# Fitting an antibody to an anti-anti-sigma factor

An arginine on one strand of the target, an anti-anti-sigma factor from a Gammaproteobacteria bacterium, lies where the heavy (VH) and light (VL) domains of an antibody Fv meet.

Target sequence: MKANSEERMQVSPSIDFRKDEQGMYIRIRGHFDFNLHSDFKELLKKAKDSSTAKCTIDLGTTEDLDSSALGMLLLLRDAVGGEKSNVAIINSKPEIKAILNMANFEKMFHIS

Starting Fv: VH: EVQLVESGGGLVQPGGSLRLSCAASGYNISTYETNWVRQAPGKGLEWMGWIRAYDPRIIYADSVKGRFTFSLDTSKSTAYLQMNSLRAEDTAVYYCARSDNPGDFDYWGQGTLVTVSS VL: DIQMTQSPSSLSASVGDRVTITCKASQNIYKYLAWYQQKPGKAPKALIYSAKSLESGVPYRFSGSGSGTDFTLTISSLQPEDFATYYCQQLYSTPLTFGQGTKVEIK

Predicted structure:
Amino acid sequence: MKANSEERMQVSPSIDFRKDEQGMYIRIRGHFDFNLHSDFKELLKKAKDSSTAKCTIDLGTTEDLDSSALGMLLLLRDAVGGEKSNVAIINSKPEIKAILNMANFEKMFHIS
Amino acid sequence: EVQLVESGGGLVQPGGSLRLSCAASGYNISTYETNWVRQAPGKGLEWMGWIRAYDPRIIYADSVKGRFTFSLDTSKSTAYLQMNSLRAEDTAVYYCARSDNPGDFDYWGQGTLVTVSS
Amino acid sequence: DIQMTQSPSSLSASVGDRVTITCKASQNIYKYLAWYQQKPGKAPKALIYSAKSLESGVPYRFSGSGSGTDFTLTISSLQPEDFATYYCQQLYSTPLTFGQGTKVEIK
Repeated sequence: MKANSEERMQVSPSIDFRKDEQGMYIRIRGHFDFNLHSDFKELLKKAKDSSTAKCTIDLGTTEDLDSSALGMLLLLRDAVGGEKSNVAIINSKPEIKAILNMANFEKMFHIS
Repeated sequence: EVQLVESGGGLVQPGGSLRLSCAASGYNISTYETNWVRQAPGKGLEWMGWIRAYDPRIIYADSVKGRFTFSLDTSKSTAYLQMNSLRAEDTAVYYCARSDNPGDFDYWGQGTLVTVSS
Repeated sequence: DIQMTQSPSSLSASVGDRVTITCKASQNIYKYLAWYQQKPGKAPKALIYSAKSLESGVPYRFSGSGSGTDFTLTISSLQPEDFATYYCQQLYSTPLTFGQGTKVEIK
């Protein structure tokens, strides 16, 4: 999947993935909802196949998320072993961070 | 239009230092990975590493770790490659390229030649 | 580190020929493979991303296939401008390694 341009006002939702020596990096662009389910399923497979347990989820380009997105994040946490010390959510906008806090995600993810 | 332009290449003696620039235009350098790739004369492509601002992170290939340093000046939309303790085997054309994670290196500069010779 | 091995290292072909180049990864890289074309004295040009997706402006005679560890670039009817060196690259895990290249020469 390829991002076309930062000049465009309409960015299609997507999931970026990169693996490096520090673990897995995941960036969610646009609306994080059920429309990303198929792409997220591929991400879960990569996470289960990986020998690394560390995962960073960058929500800095995430415009919105819903209950299906919260469920998908929980599945990802489980796929990497279910340990809070190994999963981080970074760069969340204030409104998204509030949703995560209301869902008690700070008890299950490092949120910053 | 998206464009990358390398500069700063030239002739340098072994043990010397050189700084390359990669000027980017037509896009926000802070939202992409900027890669350095080199190609020795008659040889294949060697990925040297990347720098990205958004989480932030720098990764060096083992062949250059410790001798080369990447940096960004986002206000000038420019990436830099500082090369120290240069060796003859560092002789190559040096490219910068942006990457769309997890896509490809979709835009490359024209390259700049570095020759390390006595 | 993930090694990328291309076959063949070089080939000779005539205009109009169907050309296939293979690239094998030392471990599963899923779909995270790109193909590049490089002509002498020029920077590489992206042809294929995500194993099978054609970059903008690239002629339809180029196609990519494969997933996992085995990938193929096909040129369905070789044109004079296609004589070049071709590289695969994995983008799954750093270091983002290239294959050693395949030189396509005129017969």

That arginine is R18. Binder residues are marked VH or VL, and numbering runs sequentially along each chain. All structures and binding effects here are computed, not measured. Each variant is built on, and compared with, the best design so far, called the template.

## CDR-L3 and the first two heavy loops

Problem: What does VL S93R, in CDR-L3, do?

Solution: It is expected to reduce affinity sharply and is dropped. VL S93 lies against target K19 and hydrogen-bonds to its backbone, whereas the variant has no reliable placement. A long cation beside a lysine plausibly brings both crowding and repulsion.

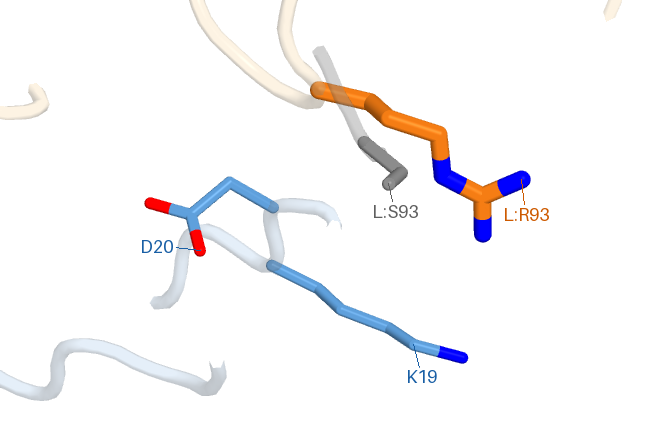
VL S93R near target K19 and D20, with the old side chain gray, the new one orange and target residues blue. Each close-up shows one of several predicted models, with close polar atoms joined by dashes; only those that persist from model to model count as bonds in the text.

Problem: How does VH Y54W + R57N, in CDR-H2, fare?

Solution: The calculation favors it, and it becomes the template. VH Y54 touched target Y25 and R27 and made a backbone hydrogen bond to N91; tryptophan stays against R27 and hydrogen-bonds to Y25. VH N57 gives up the arginine's salt bridge to target D20 and hydrogen bond to Q22, while VH W50 gains contact with R18. The broader ring may suit this patch, but neither mutation is tested alone.

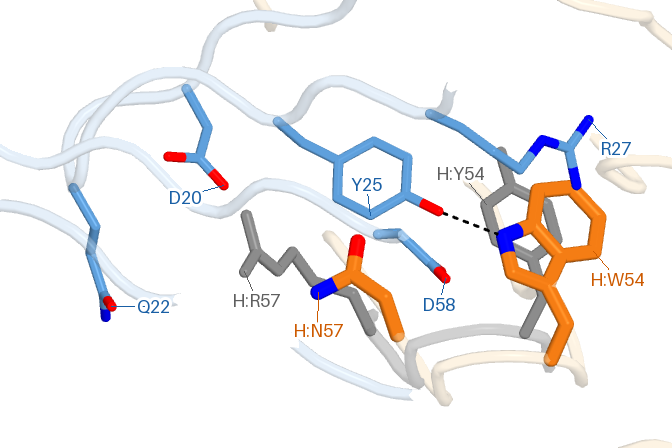
VH Y54W + R57N with target D20, Q22, Y25, R27 and D58.

Problem: What follows from VH Y32L + R52Q, in CDR-H1 and CDR-H2?

Solution: A large drop in affinity is predicted, so the template stands. VH Y32 only grazed target S5, while VH R52 rested on Y25. No dependable complex emerges. Losing the more substantial Y25 contact is the likelier cause, though either mutation could contribute.

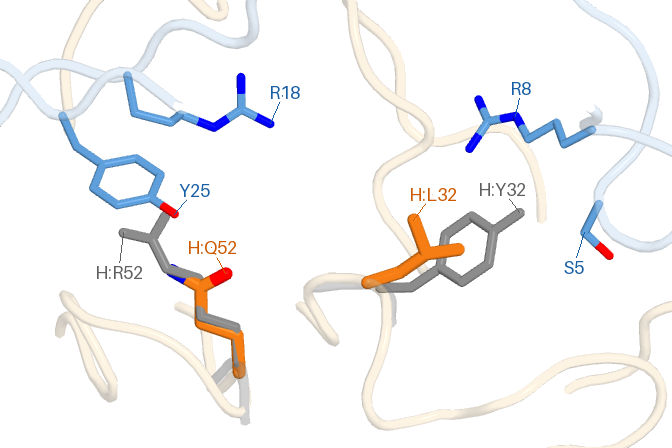
VH Y32L + R52Q laid onto the template's pose, with target S5, R8, R18 and Y25.

## CDR-H3 and CDR-L3

Problem: What is the effect of VH G103L, in CDR-H3?

Solution: It is strongly disfavored by the calculation and set aside. The glycine brushed target K2; leucine skims D16, R27 and R29 in a shifted pose. New contacts form with target D20, I90 and N91, but VH R52 and W54 lose their interactions with Y25, and VH D100 loses its salt bridge to R29. A hydrophobic side chain probably fits poorly among these charges.

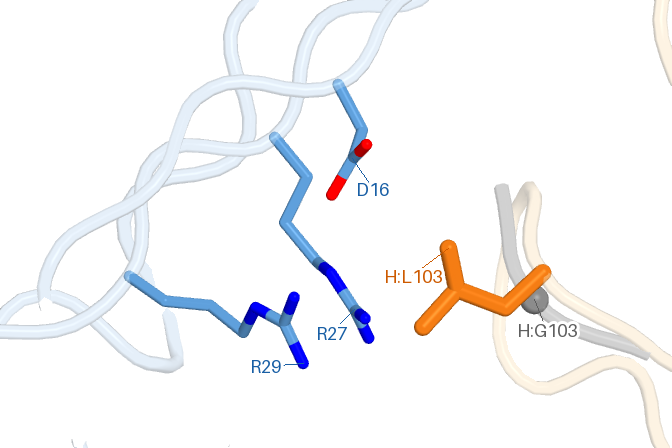
VH G103L with target D16, R27 and R29, the old binder laid onto the new pose.

Problem: And VH G103N, at the same position?

Solution: This mutation is expected to enhance affinity and joins the template. Asparagine makes no lasting target contact, so contacts do not explain the gain. It may steady the loop while tolerating polar surroundings better than leucine.

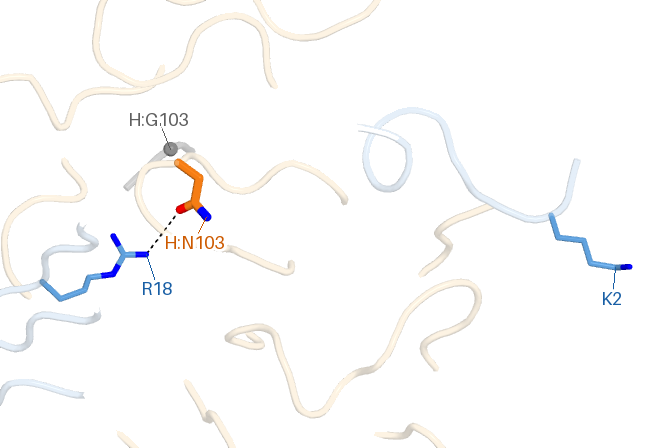
VH G103N with target K2 and R18.

Problem: How does VL S93G compare with the template?

Solution: The calculation disfavors it, and serine stays. Glycine loses the hydrogen bond to the backbone of target K19 and hardly reaches that residue. Taken with the arginine result, this suggests the position needs a side chain, but a small one.

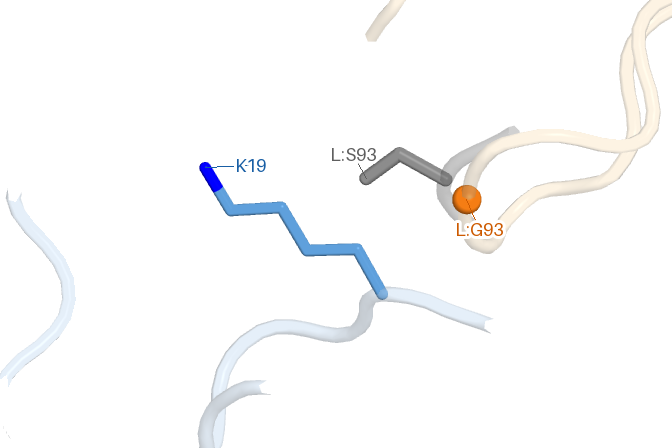
VL S93G beside target K19.

Problem: What comes of VH N101L + VL T94A, one in each CDR3?

Solution: Affinity is predicted to rise, and both are kept. VH N101 touched target D16 and R18 and hydrogen-bonded with F17 and R29. Leucine instead lies against R18 and Y25, whose aliphatic stem and ring could suit it. VL A94 preserves threonine's backbone pairing with target K19 and contact with D20. As the pose shifts, VH W50 reaches D20, VH N57 bonds to Q22, VH R52 nears R18 and VH W54 leaves R27. Credit belongs to the pair.

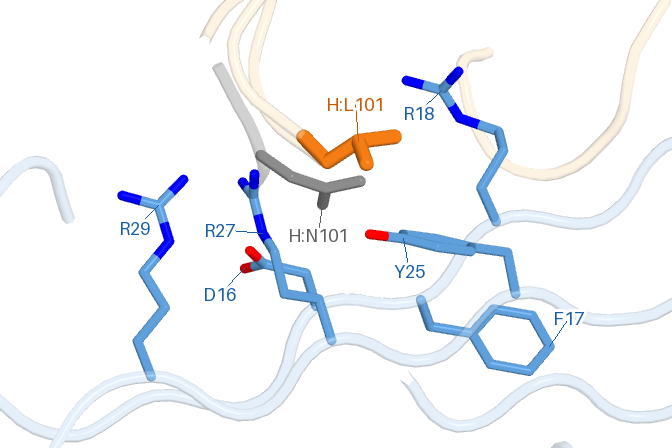
VH N101L with target D16, F17, R18, Y25, R27 and R29.

## Around target R18 and out to K2

Problem: How does the calculation treat VH E33M + R52L, in CDR-H1 and CDR-H2?

Solution: It heavily disfavors the pair, which is discarded. VH E33 formed a salt bridge with target R18, and VH R52 lay on Y25, close to R18's like charge. The variant cannot be placed with confidence. Removing possible repulsion may not repay the loss of both interactions.

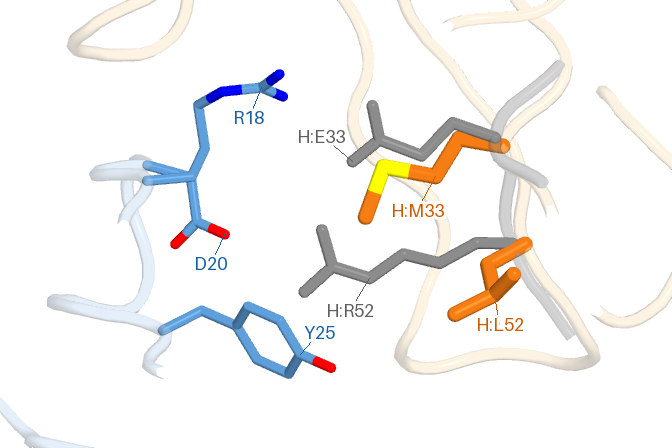
VH E33M + R52L laid onto the template's pose, with target R18, D20 and Y25.

Problem: What happens with VL Y49F + Y92F, in the framework and CDR-L3?

Solution: Predicted affinity is essentially unchanged, and the template remains. VL F49 loses steady contact with target K2. VL F92 loses the hydrogen bond to S50 but retains packing on F17 and K19 and backbone pairing with K19. These hydroxyls appear dispensable here.

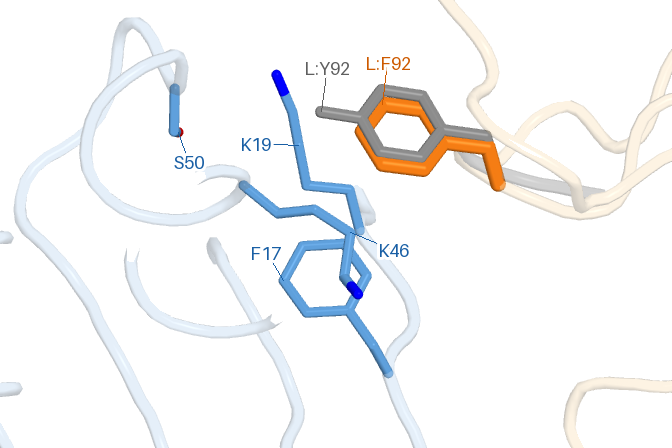
VL Y92F with target F17, K19, K46 and S50.

Problem: Where does VL L96W, in CDR-L3, lead?

Solution: Expected affinity falls steeply, so leucine is retained. It sits against target R18, and with tryptophan no credible binding arrangement is found. The indole is probably too large for the space beside that arginine.

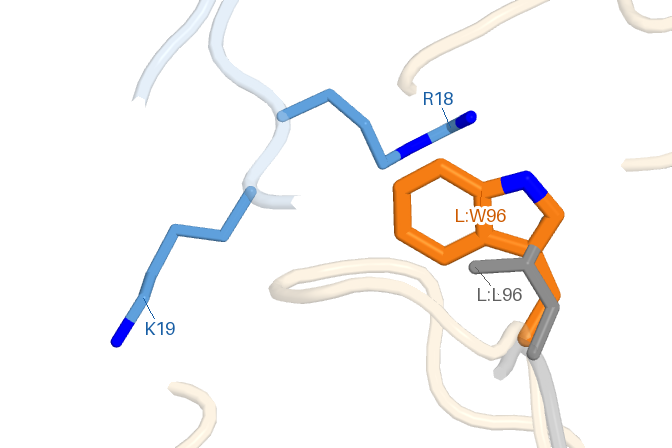
VL L96W laid onto the template's pose, with target R18 and K19.

Problem: How does VH D106G + VL L91I, spanning both CDR3 loops, compare?

Solution: It is expected to reduce affinity and is not adopted. Glycine removes VH D106's salt bridge to target K2, while VL I91 keeps leucine's backbone hydrogen bond to R18. The pose shifts, bringing VH W54 against Y25 and VH R52 away from R18. The missing bridge is a plausible cause, though not isolated.

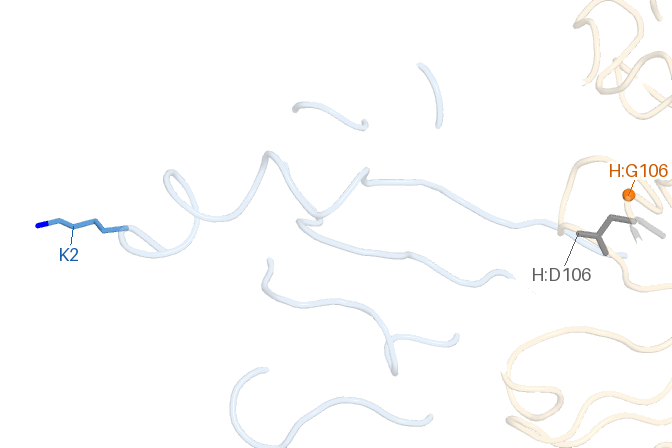
VH D106G with target K2.

Problem: What does VH R52Y do on its own?

Solution: The calculation strongly disfavors it, and arginine stays. The variant has no trustworthy pose, even though it removes a like charge near target R18. Arginine's flexible reach and flat guanidinium may fit against Y25 in a way a rigid ring cannot.

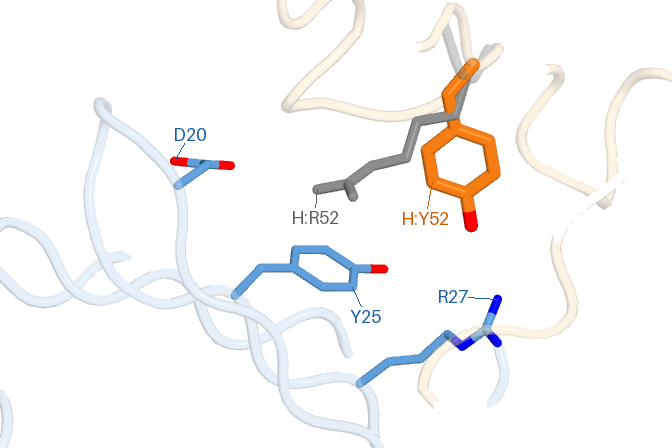
VH R52Y laid onto the template's pose, with target D20, Y25 and R27.

Problem: What about VH R52I + VL L96E?

Solution: A severe loss of affinity is predicted, leaving the template in place. The original residues met target Y25 and R18, respectively; the variant's placement is uncertain. Glutamate might in principle pair with R18, but cannot be judged separately, since every tested replacement of VH R52 occurs in a strongly disfavored variant.

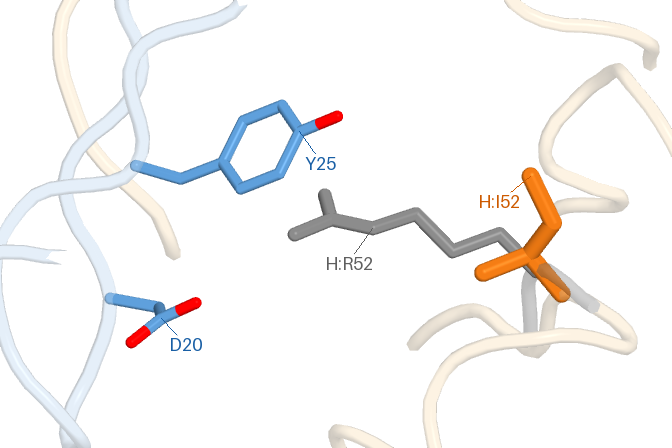
VH R52I laid onto the template's pose, with target D20 and Y25.

## CDR-L1 and the target helix

Problem: What results from VL Y30F + Y49F, in CDR-L1 and the framework?

Solution: The pair is disfavored by the calculation and left out. VL F30 keeps contact with target K46 and adds K45, but loses the hydrogen bond to D49. VL F49 moves from K2 to M1. VL Y92 picks up K46 and D49 while losing its packing on K19. Because VL Y49F appeared in a neutral pair, the missing VL Y30 hydroxyl is the likelier culprit.

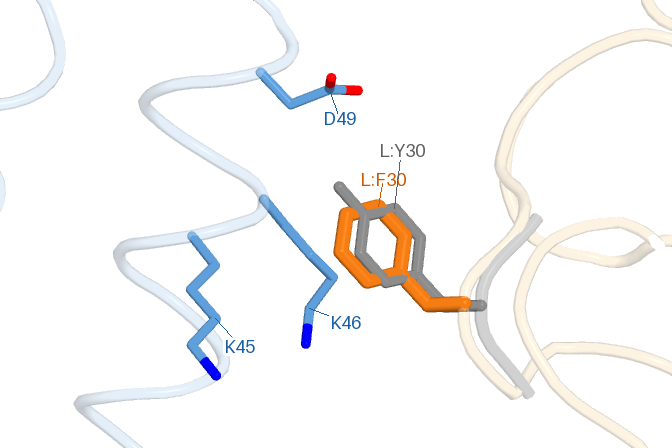
VL Y30F with target K45, K46 and D49.

Problem: How does VL Y32R, in CDR-L1, turn out?

Solution: It is expected to reduce affinity greatly and is rejected. The tyrosine both lies against target K46 and hydrogen-bonds to it; arginine yields no convincing complex. Setting a positive charge against that lysine is probably costly.

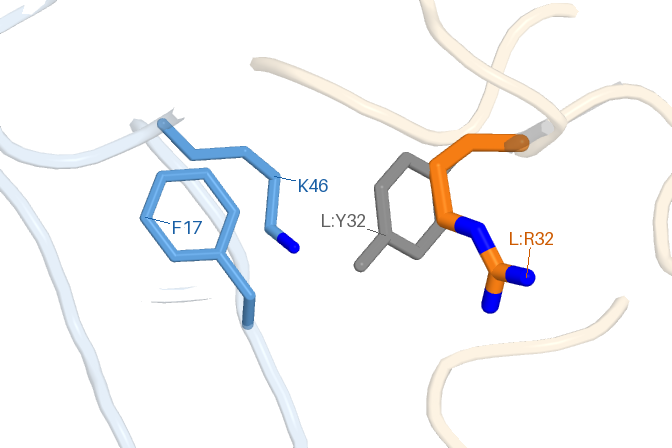
VL Y32R laid onto the template's pose, with target F17 and K46.

## What the target wants

The best design carries VH Y54W + R57N + N101L + G103N and VL T94A. Its modelled interface is confident, and the calculation favors it greatly over the start.

Final Fv: VH: EVQLVESGGGLVQPGGSLRLSCAASGYNISTYETNWVRQAPGKGLEWMGWIRAWDPNIIYADSVKGRFTFSLDTSKSTAYLQMNSLRAEDTAVYYCARSDLPNDFDYWGQGTLVTVSS VL: DIQMTQSPSSLSASVGDRVTITCKASQNIYKYLAWYQQKPGKAPKALIYSAKSLESGVPYRFSGSGSGTDFTLTISSLQPEDFATYYCQQLYSAPLTFGQGTKVEIK

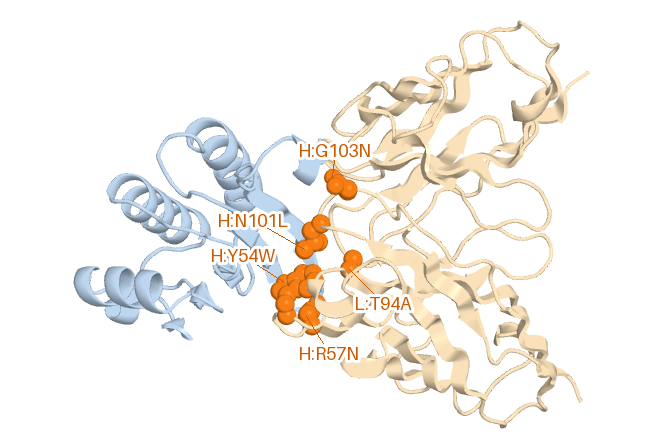
The final complex, with the target pale blue, the binder pale orange and side chains that differ from the start as orange spheres.

The predictions favor surrounding target R18 with an acid, VH E33, and nonpolar surfaces from VH W50, VH L101 and VL L96. Target Y25 suits arginine at VH 52 and hydrogen-bonds with VH W54, which also reaches D58. Along target K19, they favor backbone pairing from VL 92 and 94, a ring at VL 92 and a small serine at VL 93.

The favored design also offers tyrosines at VL 30 and 32 to target K46 and D49, and acids to the outlying basic residues: VH D100 to R27 and R29, and VH D106 and VL E55 to K2. Asparagine is preferred at VH 103.

The predictions argue against arginine beside target K19 or K46, tryptophan at VL 96, leucine at VH 103, and replacing VH R52 merely because it sits near a like charge.